User: What surface of this Bacillota serine acetyltransferase does the minibinder cover?

Target: MYKKIKSKQDLNNFIKADQKAMGISKVTVKMELNSLFVPQIWKYEILLRKLEYHINSNNKIMSKIIEIRFKRLGMKLGFTVEPNVFGPGLCLCHSGTIVINGNCKIGANARIHAGVNIGNYSRFDENWTPDNAPIMGDNVYIGPGAKLFGKINIGNNVAIGANAVVNKDVPDNVTVGGVPAKIINHKGSEGLIIYGADVNYKKEGC

Starting binder: SEEEALAAKFRLLERIFERVAAGPTPLSAEQYDALYRRLRRHGFTEKEAAQVVNVLKEDAGDDADLLEDFL

Modelled complex:
């Protein structure tokens, strides 16, 4: 279980980590205050972290206000993302359909491209349960159009190739690709992501 | 019930944000005051009503700043 945003300090730390992971420099702090110069995706990630903070603080009215804004922007960008899924340093790289099951747990520095779906098994699959969803470690790169599903464990420093279909566990430090996905090399995600957060950053249960 | 009251507040919030997003320009100071009073009549506390109004003002400011910086 990754550390939840419970304080204003947690909120600031997650936002700064996300900002760094997205490659947004100090100059763009002014852009954060102006939605024309702040990418709509960056605004979406800020709303995500604010929503997490208010949910975790049991602030029902503010949670609803932020949720409305968050979901409206999500519909515009093509994003279906739930709070308390991602560790710090999240990068949603481009607008376009991204759908992440709310029961997923994904570590720090995830880099996710458009067309990605991370979900359960089909409801007609004998392995389906309402809570089944992938669990992923830190520093995972997920290429455009990849599909990950079921109760699988994705390790740390994994790269998932474009249009890959991942339905089995993936060990640390590998690159997988294809349909169904297989290990294609042992390079992993190094060089493919920007590290917004220290991977030891305040994980719960660690 | 308290659950029904909360649901009614949520439905009002959804309508407010839908209408403001669909409306043309930022609300006037008088319109923000009227909105604050409507929220209070629907059982929002002073703090809650102020939070709603402040978020709406922040959204309007963001849109205005976008246009200004573009020019």
């Amino acid at each position: 279980m990754y550390k939840k945003i419970k304080s204003k300090q947690d909120l600031n730390n997650f936002i700064k980590a996300d900002q760094k992971a997205m490659g947004i420099s100090k100059v763009t702090v002014k852009m954060e205050l102006n939605s024309l110069f702040v990418p709509q995706i960056w605004k979406y990630e800020i709303l995500l972290r604010k929503l997490e903070y208010h949910i975790n603080s049991n602030n029902k009215i503010m949670s609803k206000i932020i949720e409305i804004r968050f979901k409206r922007l999500g519909m515009k960008l093509g994003f279906t993302v739930e709070p308390n899924v991602f560790g710090p340093g999240l990068c949603l790289c481009h607008s376009g359909t991204i759908v992440i099951n709310g029961n997923c747990k994904i570590g720090a520095n995830a880099r996710i491209h458009a067309g990605v779906n991370i979900g359960n098994y089909s409801r007609f699959d004998e392995n389906w349960t309402p809570d089944n969803a992938p669990i992923m470690g830190d520093n995972v790169y997920i290429g455009p159009g990849a599909k990950l599903f079921g109760k699988i464990n994705i390790g740390n420093n994994v790269a998932i190739g474009a249009n890959a279909v991942v339905n089995k566990d993936v060990p640390d430090n590998v690159t997988v690709g294809g349909v169904p996905a297989k290990i294609i090399n042992h390079k992993g995600s190094e060089g493919l992501i920007i590290y917004g957060a220290d991977v030891n950053y305040k994980k719960e249960g660690c | 019930s308290e659950e029904e009251a909360l649901a009614a507040k949520f439905r009002l919030l959804e309508r407010i944000f839908e209408r403001v997003a669909a409306g043309p320009t930022p609300l006037s100071a008088e319109q923000y005051d009227a909105l604050y009073r409507r929220l209070r009549r629907h059982g929002f506390t002073e703090k809650e009503a102020a939070q709603v109004v402040n978020v709406l003002k922040e959204d309007a400011g963001d849109d205005a700043d976008l246009l200004e910086d573009f020019l």

Reply: Mainly a helical stretch where the target's hydrophobic Ile61, Met62, Ile65 and Ile68 lie among the positively charged Lys60, Lys64, Arg69 and Arg72. The binder meets it with its first and third helices. All structures here are computed, so every effect on binding is a prediction, not a measurement.

User: Is the binder variant with p.Leu6Phe and p.Asp59Glu a stronger binder?

Reply: No, it is predicted to be far weaker. In the parent, the best design so far, Leu6 in helix 1 grazes target Lys60 and Ile61, while Asp59 in helix 3 forms a salt bridge with target Arg69. The variant has no reliable placement, so whether the added ring or the longer acid is responsible stays open.

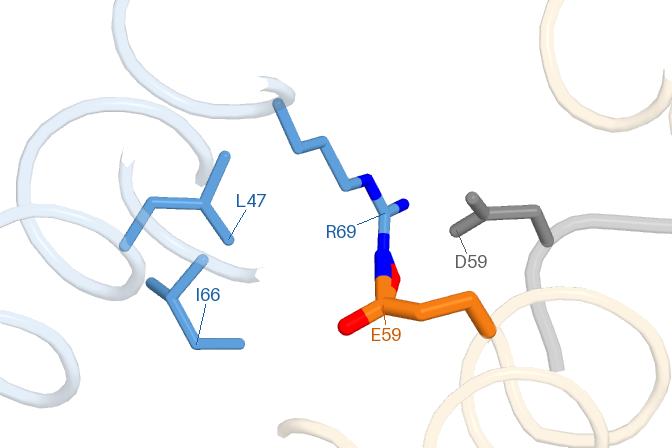
The p.Asp59Glu site with target Leu47, Ile66 and Arg69, showing the old side chain in gray, the new in orange and target residues in blue. These views use one predicted model apiece and draw its polar contacts as dashes; the description keeps to bonds found in a majority of the models.

User: Suppose p.Phe10Arg and p.Val55Phe were present. Would the binder become poorer?

Reply: Yes, much poorer in the prediction. Phe10 in helix 1 lies against target Lys64, and Val55 in helix 3 against target Met62, Ile65 and Arg69. No dependable pose remains. Arginine might be repelled by the lysine, or phenylalanine might crowd the valine's space.

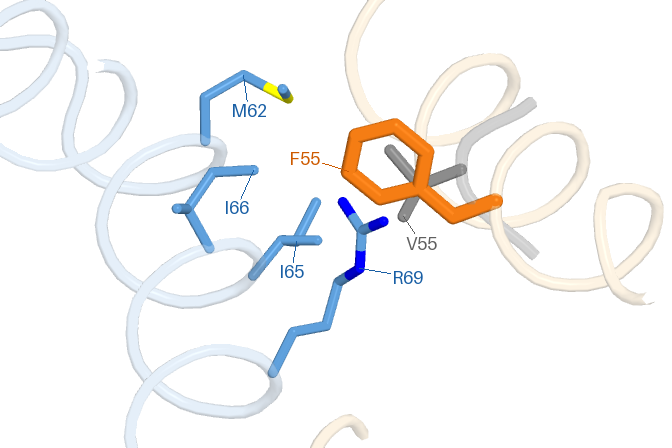
The p.Val55Phe variant laid onto the parent's pose, with target Met62, Ile65, Ile66 and Arg69.

User: If p.Glu18Ala were the only difference from the parent, would binding remain the same?

Reply: Yes, predicted binding is about the same, so the parent stays. Glu18 in helix 1 only brushes target Arg72, and alanine makes no lasting contact. Although some packing rearranges elsewhere, this acid appears dispensable.

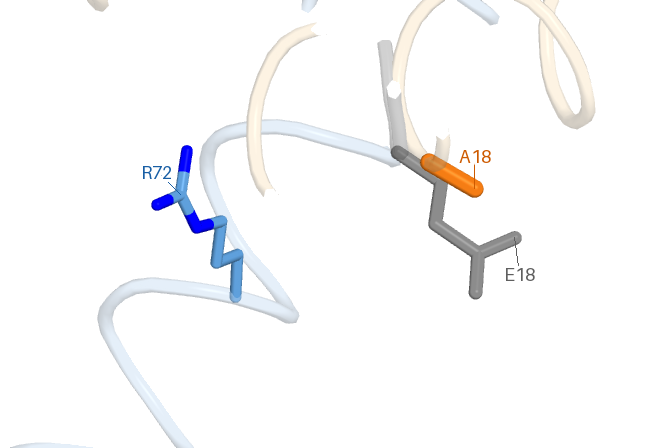
The p.Glu18Ala site with target Arg72.

User: Does combining p.Lys9Arg and p.Phe44Met give a stronger binder?

Reply: No, the modelled binding is weaker. Lys9 in helix 1 skims target Ile61, and the binder's loop residue Phe44 packs against it. Neither replacement keeps steady contact with the target. Losing cover over that hydrophobic isoleucine is a plausible cost of the pair.

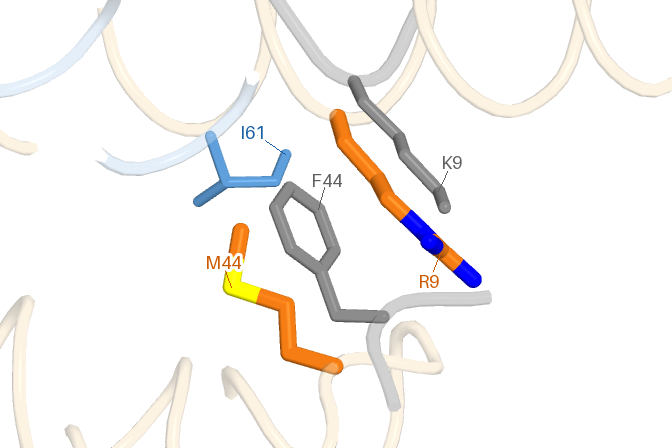
The p.Phe44Met and p.Lys9Arg sites with target Ile61.

User: Would p.Asp63Ile make it a poorer binder?

Reply: No, a better one by prediction, and this variant becomes the parent. Asp63 in helix 4 just reaches target Ser35, while isoleucine lightly touches Ser35 and Leu33. Elsewhere, binder Phe10 gains packing on target Lys60 and binder Glu58 gains a backbone hydrogen bond with Ser35, though other packing is lost. The isoleucine's own contacts are so light that the benefit may be indirect.

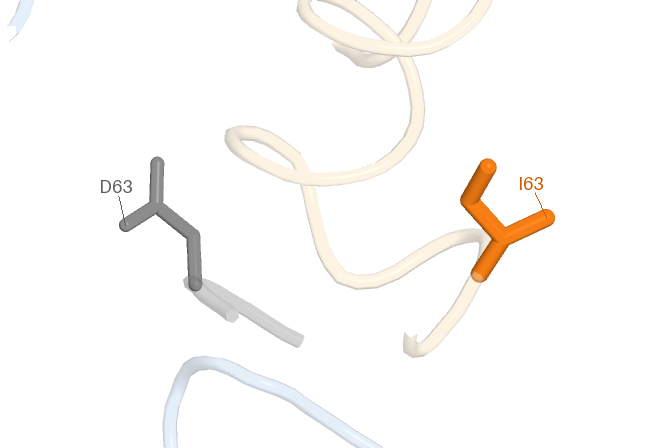
The p.Asp63Ile site, with the old binder laid onto the new pose and no target residue close enough to draw.

User: With only p.Gly61Val and p.Asp69Trp added, does binding stay the same?

Reply: No, it is expected to fall sharply. The binder's loop Gly61 grazes target Asn34 and Leu36, and its Asp69 in helix 4 grazes target Lys8, Asn12 and Lys50. Neither larger replacement holds a contact. The pose shifts, undoing the Glu58 hydrogen bond and Phe10's packing on Lys60. Valine may restrict a loop that needs glycine's flexibility, but the tryptophan could also be responsible.

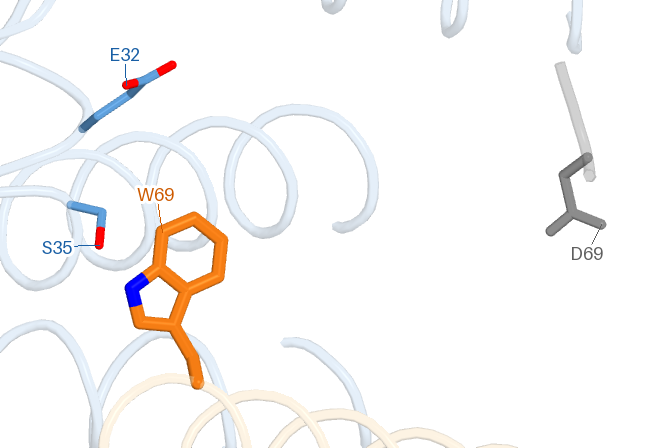
The p.Asp69Trp site, with the old binder laid onto the new pose, beside target Glu32 and Ser35.

User: Is the variant with p.Ser28Thr and p.Val55Gly stronger?

Reply: Yes, it is predicted to be stronger, and both substitutions carry forward. The binder's loop position 28 has no stable target contact either way. Val55 packs against target Ile65 and Arg69, whereas glycine scarcely reaches Arg69. The binder repositions, and its Phe17 and Asp59 gain packing on that arginine. Removing bulk may let them settle closer, which would fit the earlier result with phenylalanine at 55, but neither substitution is tested alone.

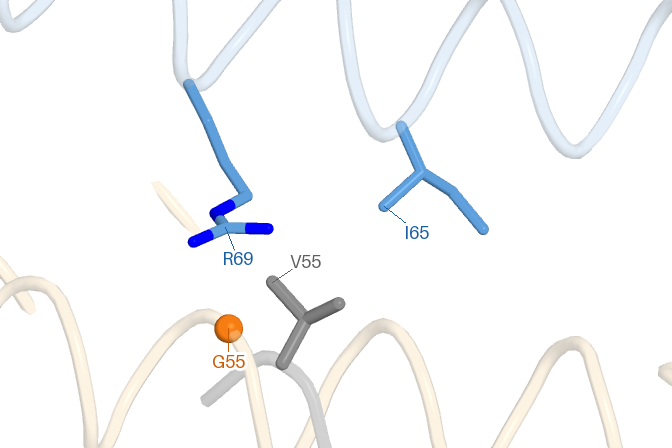
The p.Val55Gly site with target Ile65 and Arg69.

User: Suppose p.Phe17Glu and p.Leu66Gln were present. Would binding be poorer?

Reply: Yes, the computed binding is poorer. Phe17 in helix 1 spans target Ile65, Ile68 and Arg69, and glutamate trades that for a salt bridge with Arg72 in a shifted pose. Binder position 66 in helix 4 goes from no regular contact to packing on target Leu33. The new contacts apparently cannot repay the lost hydrophobic cover.

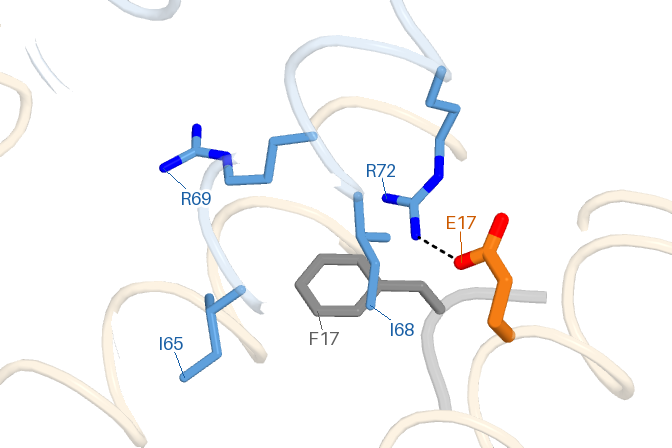
The p.Phe17Glu site with target Ile65, Ile68, Arg69 and Arg72.

User: If p.Phe10Gln and p.Ala21Glu were the only differences, would binding hold steady?

Reply: No, predicted binding drops a long way. Phe10 now rests on target Lys60, Ile61 and Lys64, but glutamine only brushes Lys64 and Ile68. Further along helix 1, glutamate turns Ala21's faint contact with target Arg72 into packing and a salt bridge. The pose moves, and binder Glu58 loses its salt bridge with Arg69. Again, pairing with Arg72 does not rescue a variant missing an aromatic ring.

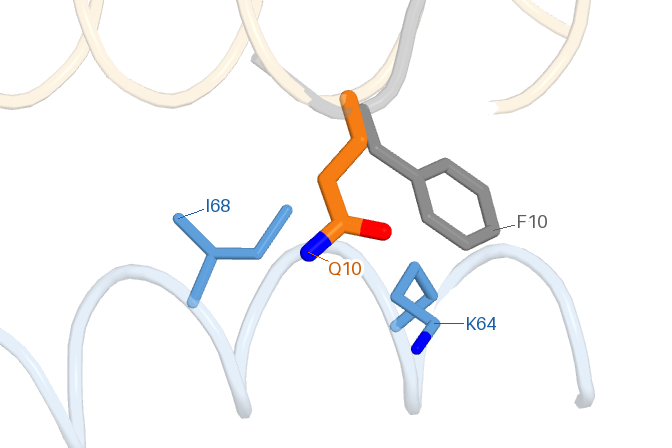
The p.Phe10Gln site, with the old binder laid onto the new pose, beside target Lys64 and Ile68.

User: Do p.Phe10Leu and p.Glu14Asp make a stronger binder?

Reply: No, a much weaker one in the model. Leucine keeps Phe10's contact with target Lys64 but misses Lys60 and Ile61. One helical turn along, aspartate keeps Glu14's salt bridge with Lys64 but loses its packing on Lys64 and Ile68. Both substitutions preserve chemical character, which suggests that reach and shape matter too.

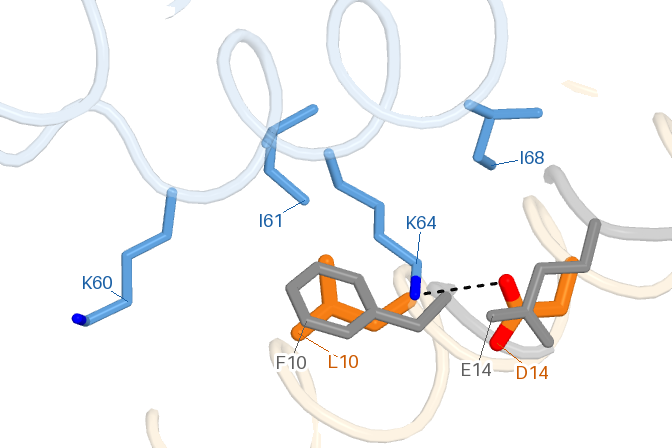
The p.Phe10Leu and p.Glu14Asp sites with target Lys60, Ile61, Lys64 and Ile68.

User: Would the binder be poorer with p.Lys9Met and p.Gln51Glu?

Reply: Yes, it is expected to be far poorer. In the parent, Lys9 packs against target Ile61, and Gln51 in helix 3 against target Met62, Ile65 and Ile66. The variant cannot be placed with confidence. Burying a charge among those hydrophobic residues could be costly, though losing the lysine may also count.

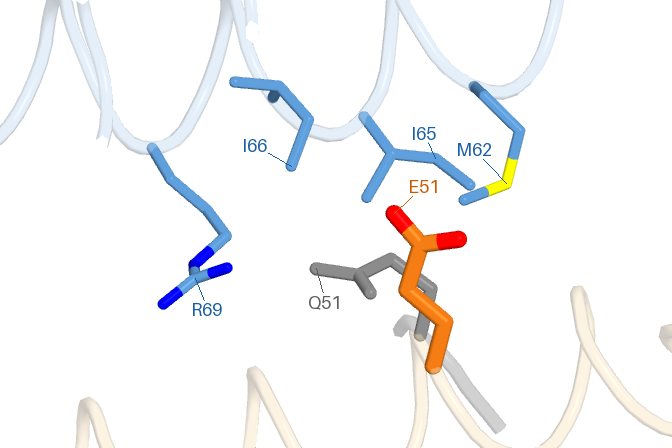
The p.Gln51Glu variant laid onto the parent's pose, with target Met62, Ile65, Ile66 and Arg69.

User: With p.Val52Trp alone, would binding remain the same?

Reply: No, the prediction is a large decrease. Val52 in helix 3 sits against target Ile65, and with tryptophan no credible pose emerges. The large ring probably cannot fit where the compact valine does, however hydrophobic the surroundings.

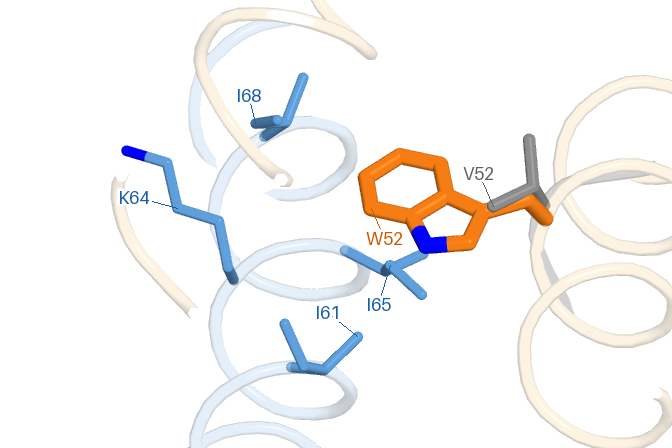
The p.Val52Trp variant laid onto the parent's pose, with target Ile61, Lys64, Ile65 and Ile68.

User: Is a variant carrying p.Lys9Glu and p.Asp59Ala stronger?

Reply: No, it is modelled as far weaker. Lys9 covers target Ile61, while Asp59 both packs and forms a salt bridge with target Arg69. The variant's placement is uncertain. Alanine cannot pair with arginine, and glutamate reverses the charge at 9, so either could contribute.

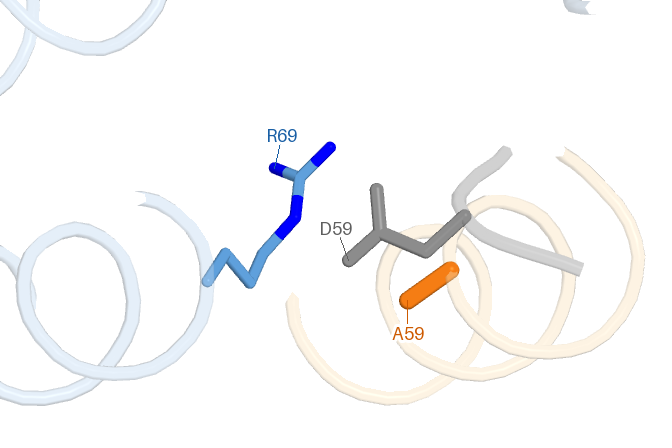
The p.Asp59Ala variant laid onto the parent's pose, with target Arg69.

User: Suppose p.Phe17Thr were present. Would it be a poorer binder?

Reply: Yes, much poorer by prediction. Threonine keeps contact with target Ile68 and picks up Arg72, but gives up the ring's contacts with Ile65 and Arg69. The binder shifts, and new contacts from helix 4 do not compensate. This single substitution suggests that the broad ring anchors the interface.

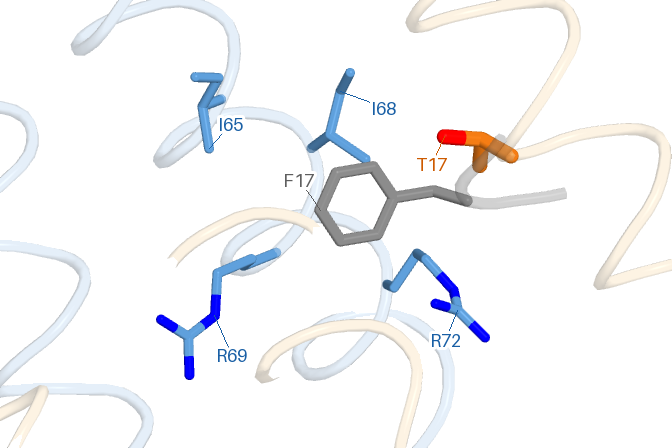
The p.Phe17Thr site with target Ile65, Ile68, Arg69 and Arg72.

User: If p.Glu18Ile were the only change, would binding be unchanged?

Reply: No, computed binding falls steeply. Like alanine earlier, isoleucine loses Glu18's faint contact with target Arg72, so that alone explains little. Here the pose shifts, and binder Glu14, Phe17 and Asp59 lose packing on target Ile68, Ile65 and Arg69, respectively. A branched side chain may disturb helix 1 where alanine does not, although the two are tested in different parents.

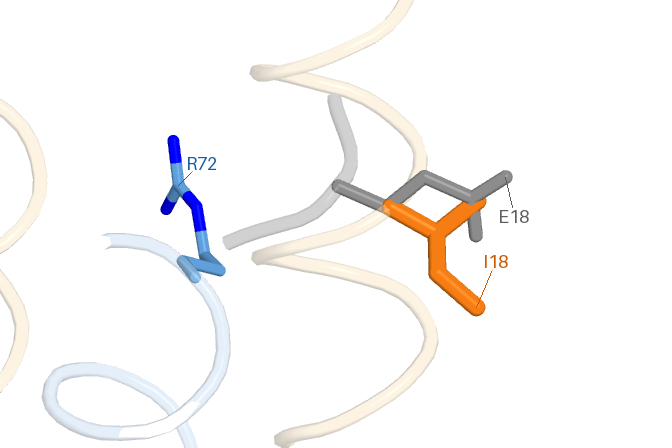
The p.Glu18Ile site with target Arg72.

User: Is the p.Glu14Gly variant a stronger binder?

Reply: No, it is predicted to be weaker. Glycine loses Glu14's salt bridge with target Lys64 and its packing on Lys64 and Ile68. As the pose shifts, binder Asp59 also loses its salt bridge with Arg69. Glutamate seems useful for both its charge and its length.

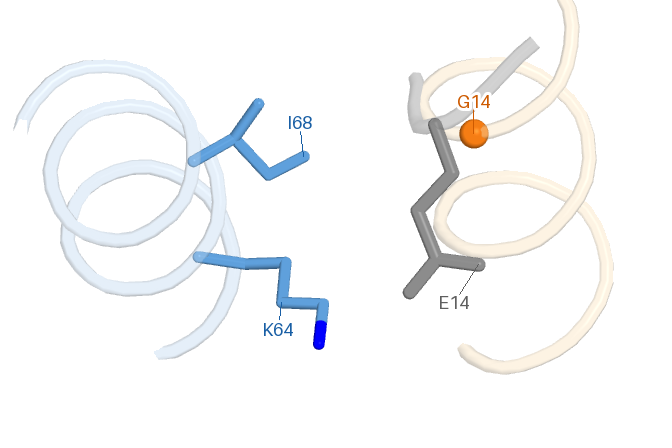
The p.Glu14Gly site with target Lys64 and Ile68.

User: Which design comes out best overall?

Reply: The one carrying p.Ser28Thr, p.Val55Gly and p.Asp63Ile. Its predicted binding is far better than the starting design's, and its interface is modelled with confidence.

Final binder: SEEEALAAKFRLLERIFERVAAGPTPLTAEQYDALYRRLRRHGFTEKEAAQVVNGLKEDAGDIADLLEDFL

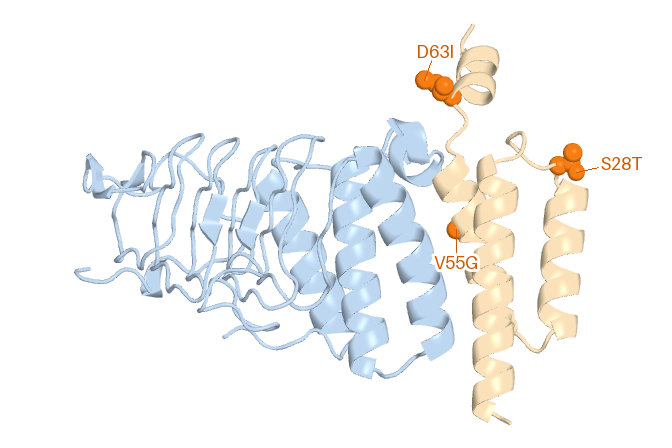
The final complex, with the target pale blue, the binder pale orange and the side chains that differ from the start as orange spheres.

User: What does this target want from a binder?

Reply: The predictions favor well-fitted packing over the target's Ile61, Ile65 and Ile68, flanked by acids that pair with its Lys64 and Arg69. On the binder, the clearest evidence supports an aromatic ring at 17, a long acid at 14 and a compact hydrophobic residue at 52. Paired substitutions point less firmly to phenylalanine at 10 and 44, lysine at 9, neutral glutamine at 51, aspartate at 59 and minimal bulk at 55. Isoleucine is favored over aspartate at 63, on the margin.

The predictions argue against crowding helix 3 with large rings, placing isoleucine at binder position 18, shortening the side chains that cover the target's isoleucines, and trading aromatic packing for a salt bridge with its Arg72.